The target is a DUF7674 domain-containing protein from Pseudomonadota.

Target sequence: MPVLEMYEEFRVEFPELTAKSDIEHCKYWGEVDPEFAYSWFGSLANTLNKEMSRGIDVKTYKNQFEFFHSKYITGDSEVKNCIDVSFIENLFWQVVPEKALPYWQALPLPLKELYLDFYGHSPR

Starting binder sequence: GVTLEELKQALKNLLQAIDSHLKRLADGIPFTEEDFEEAMEALFDIADAIEELRESGEEDPEEIENAAEARDQALFFVRLLKKRN

A model of the two together, with the target as the first chain:
Amino acid sequence: MPVLEMYEEFRVEFPELTAKSDIEHCKYWGEVDPEFAYSWFGSLANTLNKEMSRGIDVKTYKNQFEFFHSKYITGDSEVKNCIDVSFIENLFWQVVPEKALPYWQALPLPLKELYLDFYGHSPR
Amino acid sequence: GVTLEELKQALKNLLQAIDSHLKRLADGIPFTEEDFEEAMEALFDIADAIEELRESGEEDPEEIENAAEARDQALFFVRLLKKRN
Repeated sequence: MPVLEMYEEFRVEFPELTAKSDIEHCKYWGEVDPEFAYSWFGSLANTLNKEMSRGIDVKTYKNQFEFFHSKYITGDSEVKNCIDVSFIENLFWQVVPEKALPYWQALPLPLKELYLDFYGHSPR
Repeated sequence: GVTLEELKQALKNLLQAIDSHLKRLADGIPFTEEDFEEAMEALFDIADAIEELRESGEEDPEEIENAAEARDQALFFVRLLKKRN
């Protein structure tokens, strides 16, 4: 499944988190553009990082993790790569371990493995 | 001197290049040493522009700090691209 289709599906299914991520993305990059869907998934991860730091309960975002789990399992190499290098590698950045832990525990195992493969450890 | 709008355009150009390289990883197209050097040169120029604008005091400080955060995110991506090679 192409990255653009995943981008559009996420935006339709999760309009509230999408709106928050669009604000974040526009703050730094000036506009939201489907041509830059890869960088947008980095902005989404950063938005979730800010939600974690604010203490938002992980149950609010469990469905978004399941969305990426499903897309990772069924997607083509481009979709898998986008989830890996844009979403997962940015996830937990600048989040204190105590705030990250509930989200780490909820993260599906295949996605945890992407993070561990890159960083060599859980969020710290 | 460099304007805030010129700084924002430089960041957008760098983001476009980064996004292209992230896509190219899926196709097995490497992020070369030349690509890394070009990205780092752009990041250094951006850092200099941010400092110049901070020192001038002429632009909205919030806009300058938003640009600094964008630069940090771009640097993060460039480091990830390098590590993947």

All structures here, and all judgments of whether a substitution strengthens, weakens or preserves binding, are computed rather than measured.

## Trial 1: A74K

Is the A74K variant a weaker or stronger partner for the target than the starting binder?

Prediction: Weaker, it appears. Ala74, in the binder's third helix, only grazes target Trp29, and with lysine the binder cannot be placed reliably. A long, charged side chain may fit poorly here. The starting binder remains the parent sequence, the one on which the next substitution is made.

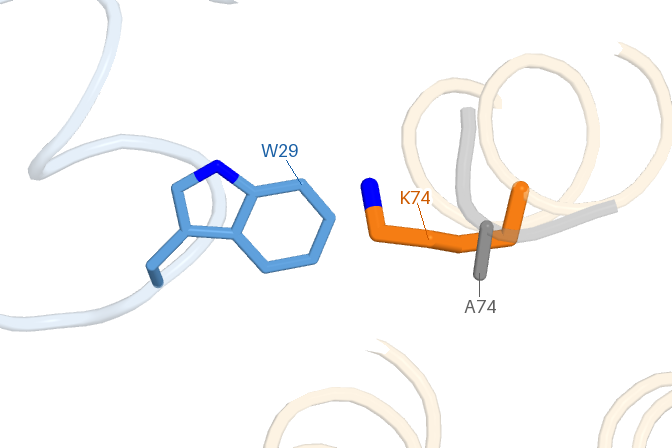
A74K beside target Trp29, with the old side chain gray, the new one orange and target residues blue. Throughout, dashed lines are the polar contacts of just the one model drawn; the description keeps to bonds found in a majority of the models.

## Trial 2: A70G

Is A70G expected to enhance binding to the target?

Prediction: Yes, greatly. Ala70, in the binder's third helix, rests against target Tyr28 and Trp29, whereas glycine only brushes Tyr28. Some neighboring contacts disappear, but binder Leu15 now reaches target Tyr28, and binder Gln16 reaches target Trp29. Removing the methyl group may let the helices settle better around these rings. This variant becomes the parent sequence.

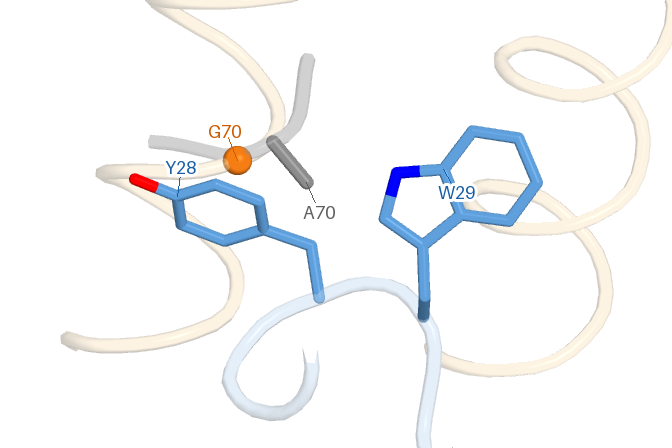
A70G with target Tyr28 and Trp29.

## Trial 3: L15H

Gain, loss or no change from L15H?

Prediction: A large loss. Leu15, in the binder's first helix, lies against target Tyr28 and Trp29. Histidine keeps Trp29, meets target Phe36 and hydrogen-bonds to target Ser39, but gives up Tyr28. The polar ring seems a poor replacement for leucine in this aromatic patch, so Leu15 stays.

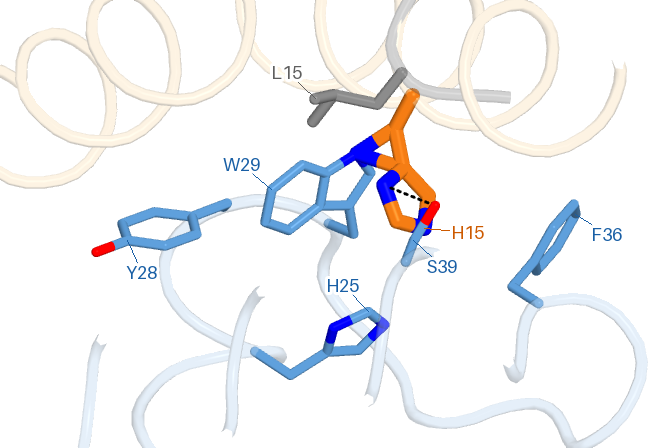
L15H with target His25, Tyr28, Trp29, Phe36 and Ser39.

## Trial 4: Q73F

With Q73F, is the binder predicted to become less sticky toward the target?

Prediction: No, it becomes stickier. Gln73, in the binder's third helix, touches target Tyr28 and Trp93 and hydrogen-bonds to target Asn90. Phenylalanine loses the bond but contacts all of these, along with target Gly42, Ser43 and Asn46. Broader packing probably outweighs the lost bond. Q73F joins the parent sequence.

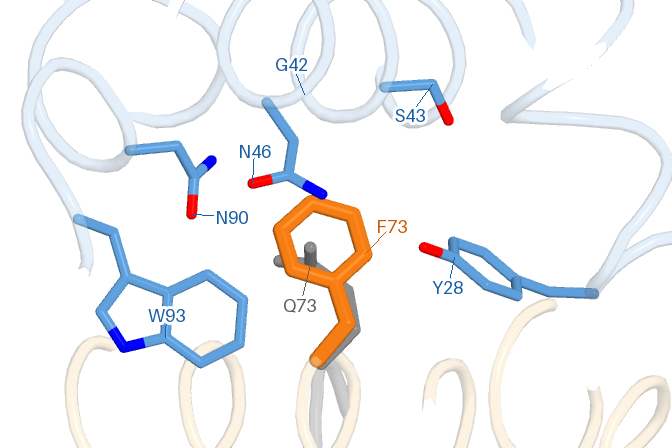
Q73F with target Tyr28, Gly42, Ser43, Asn46, Asn90 and Trp93.

## Trial 5: R84N

Is the R84N variant a weaker or stronger partner for the target?

Prediction: Weaker, it appears. Arg84, at the end of the binder's third helix, forms salt bridges with target Asp84 and Glu89. Asparagine retains contact with target Val85 and Phe118 and hydrogen-bonds to Glu89, but a neutral amide presumably complements these acids less well. Arginine is kept.

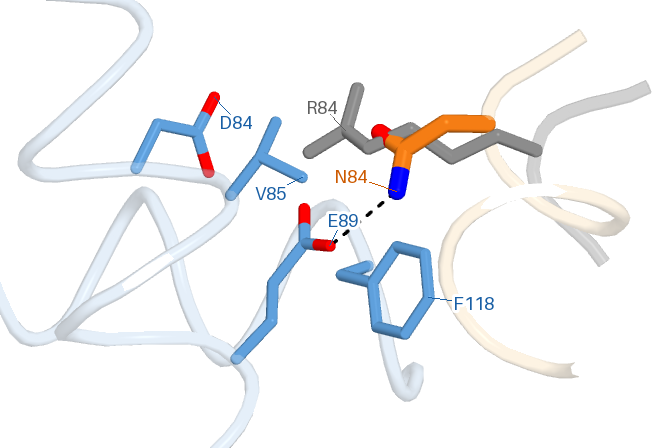
R84N with target Asp84, Val85, Glu89 and Phe118.

## Trial 6: F76H

Does F76H enhance modelled binding to the target?

Prediction: No, binding is essentially unaltered. Phe76, in the binder's third helix, leans on target Asn90 and Trp93. Histidine hydrogen-bonds to them while staying against Trp93, apparently an even trade of nonpolar contact for polar bonding. The parent sequence keeps Phe76.

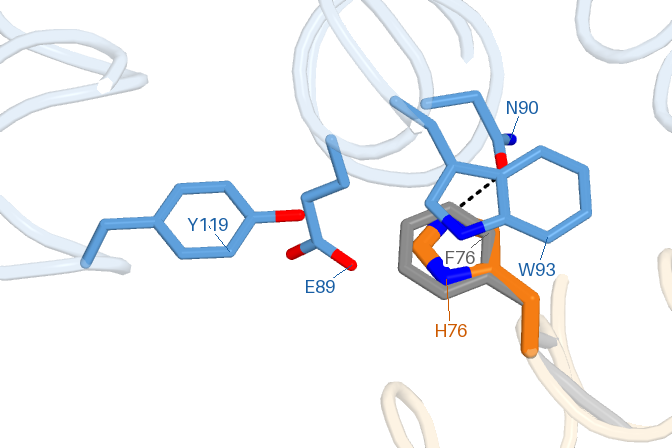
F76H with target Glu89, Asn90, Trp93 and Tyr119.

## Trial 7: G70I

Gain, loss or no change from G70I?

Prediction: A large loss. Binder Gly70 sits just within reach of target Tyr28, and isoleucine yields no dependable model of the complex. Since even alanine does much worse than glycine here, a branched side chain probably lacks room. Gly70 stays.

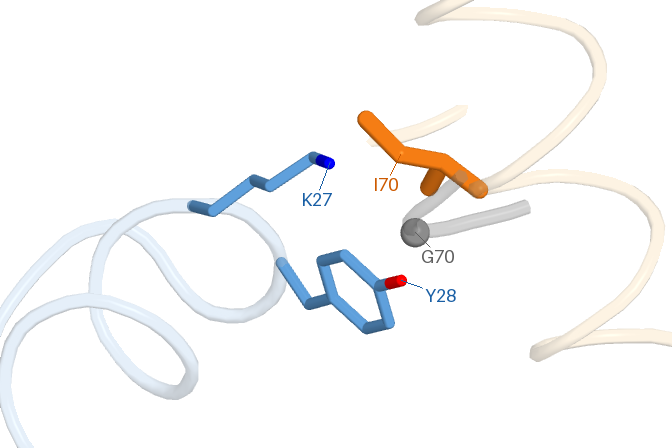
G70I with target Lys27 and Tyr28.

## Trial 8: R84V

With R84V, is the binder expected to become less sticky?

Prediction: Yes, much less sticky. Valine at binder position 84 still touches target Val85 and Phe118, but offers target Asp84 and Glu89 no polar partner. Asparagine at least bonds to Glu89, which may explain its smaller penalty. The parent sequence is unchanged.

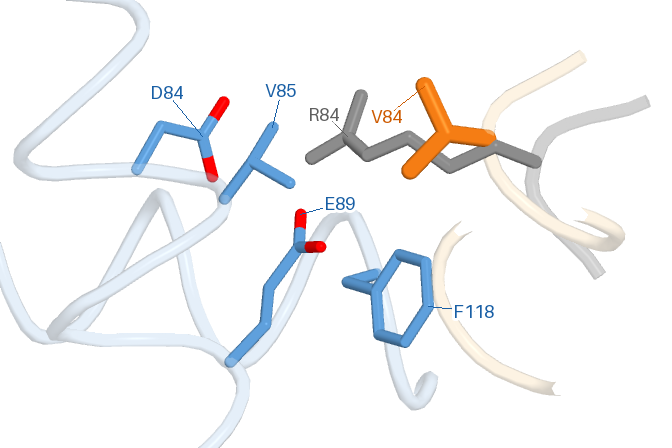
R84V with target Asp84, Val85, Glu89 and Phe118.

## Trial 9: D19S

Is the D19S variant a weaker or stronger partner for the target?

Prediction: Far weaker, it appears. Asp19, in the binder's first helix, touches target Phe36 and hydrogen-bonds to the backbone and side chain of target Ser39. Serine keeps Phe36 and the side-chain bond but loses the backbone bond, suggesting that the carboxylate is a precisely placed anchor. Asp19 stays.

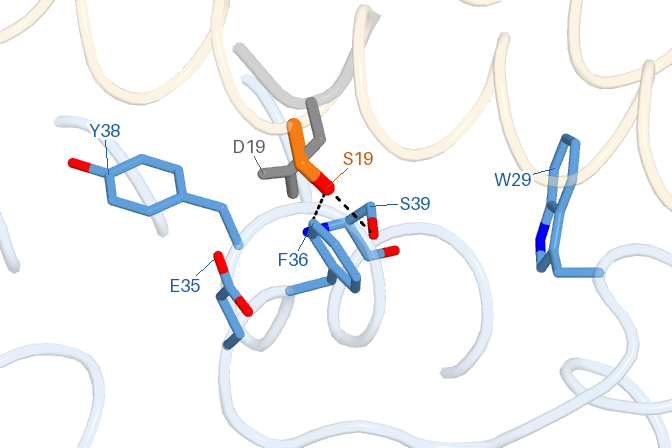
D19S with target Trp29, Glu35, Phe36, Tyr38 and Ser39.

## Trial 10: F77Q

Is F77Q expected to enhance binding to the target?

Prediction: Yes, it enhances binding. Phe77, in the binder's third helix, presses against target Asn90, which glutamine scarcely reaches. Binder Phe73 also loses touch with target Ser43, so the contacts do not explain the improvement. F77Q joins the parent sequence.

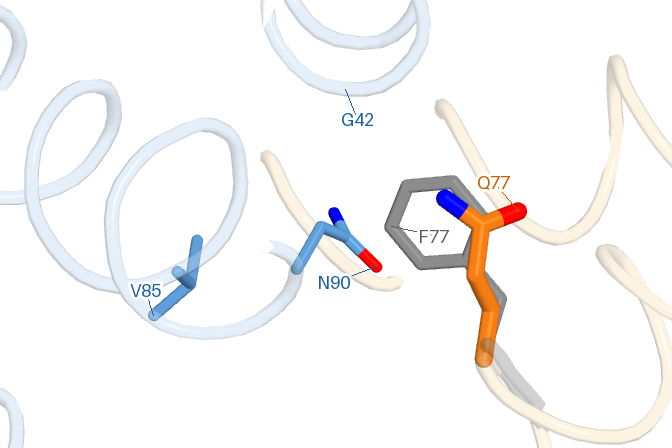
F77Q with target Gly42, Val85 and Asn90.

## Trial 11: D19I

Gain, loss or no change from D19I?

Prediction: A large loss. Isoleucine at binder position 19 contacts target Trp29, Tyr38 and Ser39 but cannot reproduce aspartate's hydrogen bonds to Ser39. Nearby, binder Leu22 and Lys23 lose their bonds to target Asn81 and Glu35, respectively. Nonpolar packing seems unable to replace the polar anchor, and Asp19 is retained.

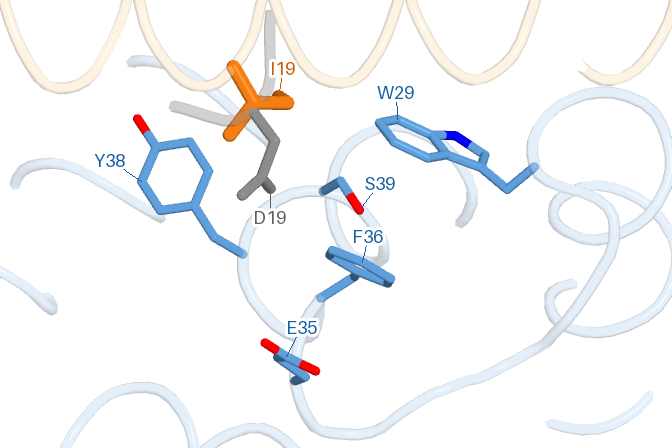
D19I with target Trp29, Glu35, Phe36, Tyr38 and Ser39.

## Trial 12: L80M

With L80M, is the binder predicted to become less sticky?

Prediction: No, about equally sticky. Leu80, in the binder's third helix, nestles against target Glu89, Phe118 and Tyr119, and methionine does the same. Either medium-sized nonpolar side chain seems to suit this surface. The parent sequence keeps leucine.

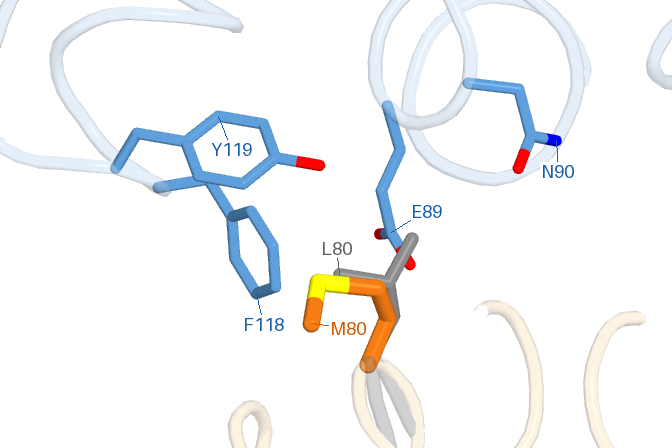
L80M with target Glu89, Asn90, Phe118 and Tyr119.

## Trial 13: G70L

Is the G70L variant a weaker or stronger partner for the target?

Prediction: Far weaker, it appears. Leucine at binder position 70 makes fuller contact with target Tyr28 than glycine does, but binder Glu69 loses its own contact with that ring. As with alanine and isoleucine, added bulk probably disturbs how the helix seats. Gly70 stays.

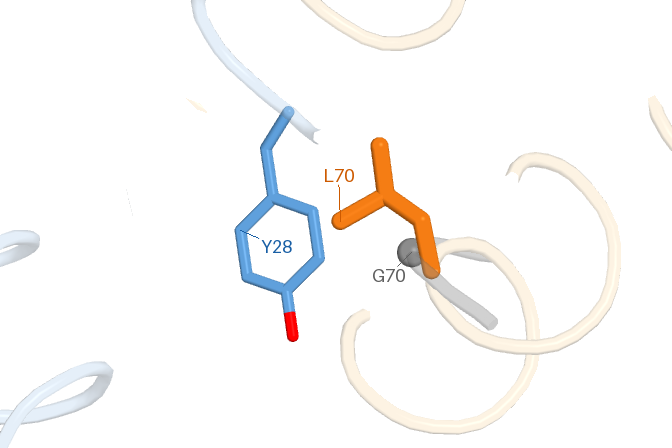
G70L with target Tyr28.

## Trial 14: K12L

Does K12L enhance modelled binding to the target?

Prediction: No, binding is about the same. Lys12, in the binder's first helix, forms a salt bridge with target Glu31, while leucine lies against target Trp29 instead. The new contact may offset the lost bridge, or neither may matter much. Lys12 is kept.

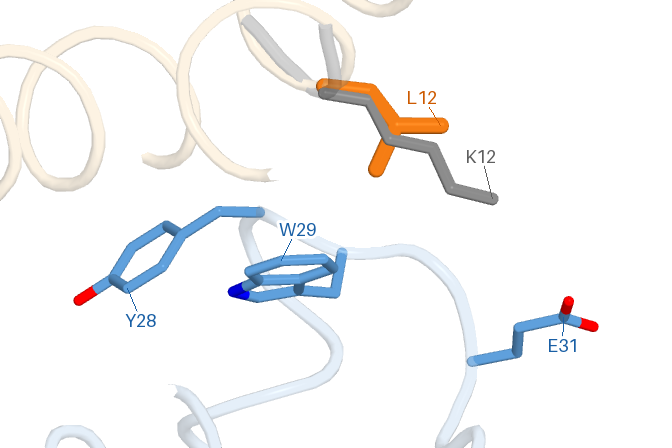
K12L with target Tyr28, Trp29 and Glu31.

## Trial 15: N66M

Gain, loss or no change from N66M?

Prediction: No appreciable change. Asn66, in the binder's third helix, touches target Lys27, and so does methionine. This contact seems not to depend on a polar side chain. The parent sequence keeps asparagine.

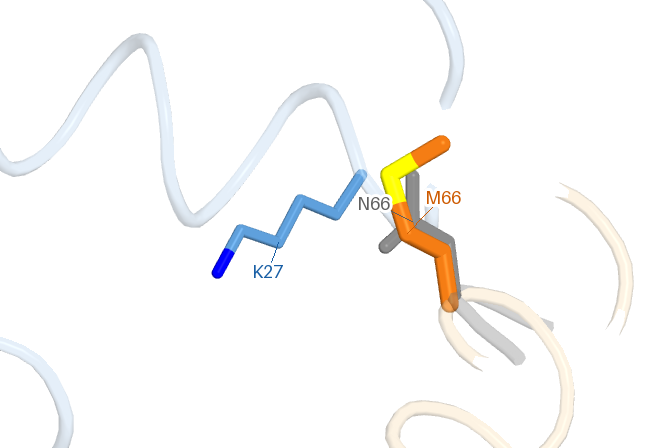
N66M with target Lys27.

## Trial 16: K23V

With K23V, is the binder expected to become less sticky?

Prediction: No, about equally sticky. Lys23, in the binder's first helix, rests on target Tyr38 and hydrogen-bonds to the backbone of target Glu35. Valine keeps only the Tyr38 contact, suggesting that the bond contributes little. Lys23 stays.

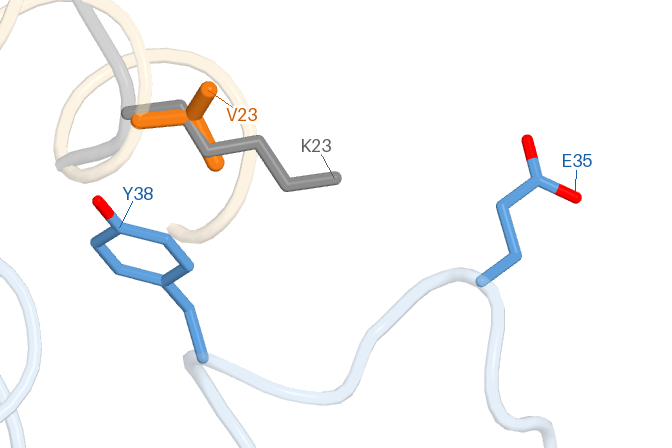
K23V with target Glu35 and Tyr38.

## Trial 17: K23M

Is the K23M variant a weaker or stronger partner for the target?

Prediction: Apparently neither. Like valine, methionine at binder position 23 preserves contact with target Tyr38 and drops the bond to target Glu35. Neither positive charge nor a particular length seems necessary. The parent sequence is unchanged.

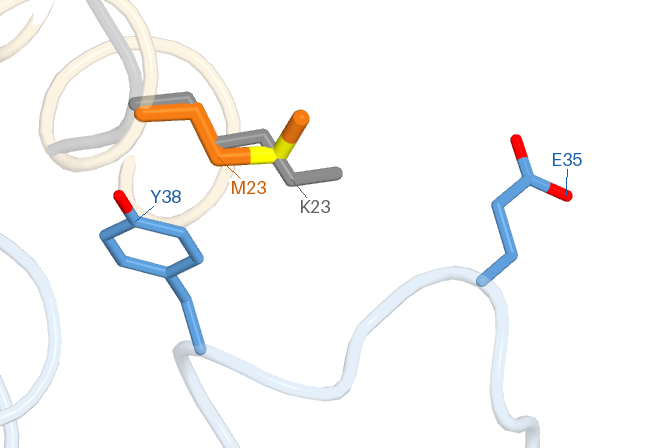
K23M with target Glu35 and Tyr38.

## Trial 18: D72L

Is D72L expected to enhance binding to the target?

Prediction: No, it sharply reduces binding. Asp72, in the binder's third helix, makes only glancing contact with target Trp93, and the leucine variant has no trustworthy bound arrangement. So slight a contact does not explain so large a loss. Asp72 is kept.

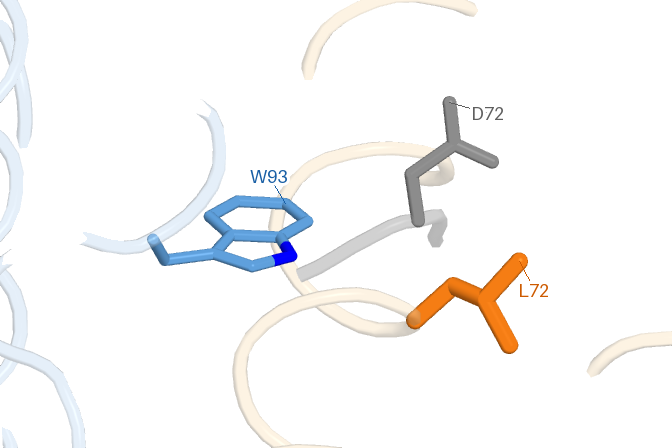
D72L, laid onto the pose of the parent sequence, with target Trp93.

## What the target wants

The best design in the series is A70G+Q73F+F77Q. It is predicted to bind far better than the starting binder, and its interface is modelled with confidence.

Final binder sequence: GVTLEELKQALKNLLQAIDSHLKRLADGIPFTEEDFEEAMEALFDIADAIEELRESGEEDPEEIENAAEGRDFALFQVRLLKKRN

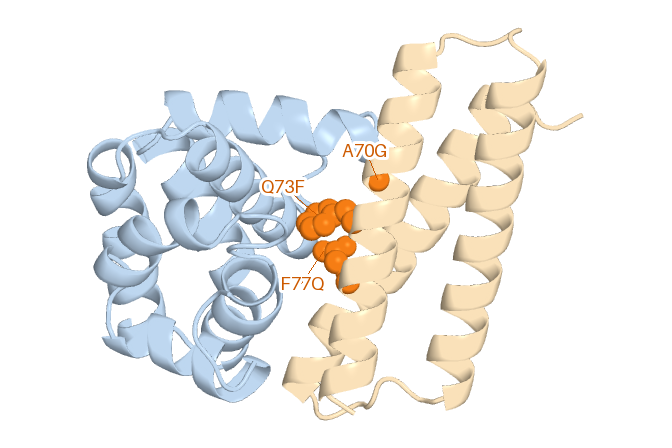
The whole final complex, with the target pale blue, the binder pale orange and the side chains that differ from the start as orange spheres.

The predictions favor polar anchors at binder positions 19 and 84. Aspartate at 19 bonds to the backbone and side chain of target Ser39, and neither serine nor isoleucine can stand in for it. Arginine at 84 pairs with target Asp84 and Glu89, where a neutral amide does worse and valine much worse.

They also favor nonpolar packing against the target's aromatic residues: binder Leu15 on target Tyr28 and Trp29, binder Phe73 on target Tyr28 and Trp93, and leucine or methionine at binder position 80 on target Phe118 and Tyr119. More contact is not always better, however. Binder position 70 does best as glycine, probably to leave room for target Tyr28, and position 77 does better with glutamine than phenylalanine. Binder positions 12, 23, 66 and 76 tolerate the substitutions tried, without predicted benefit.

The binder changes to avoid, by these predictions, are removing either anchor, adding bulk at 70, and placing histidine at 15, leucine at 72 or lysine at 74.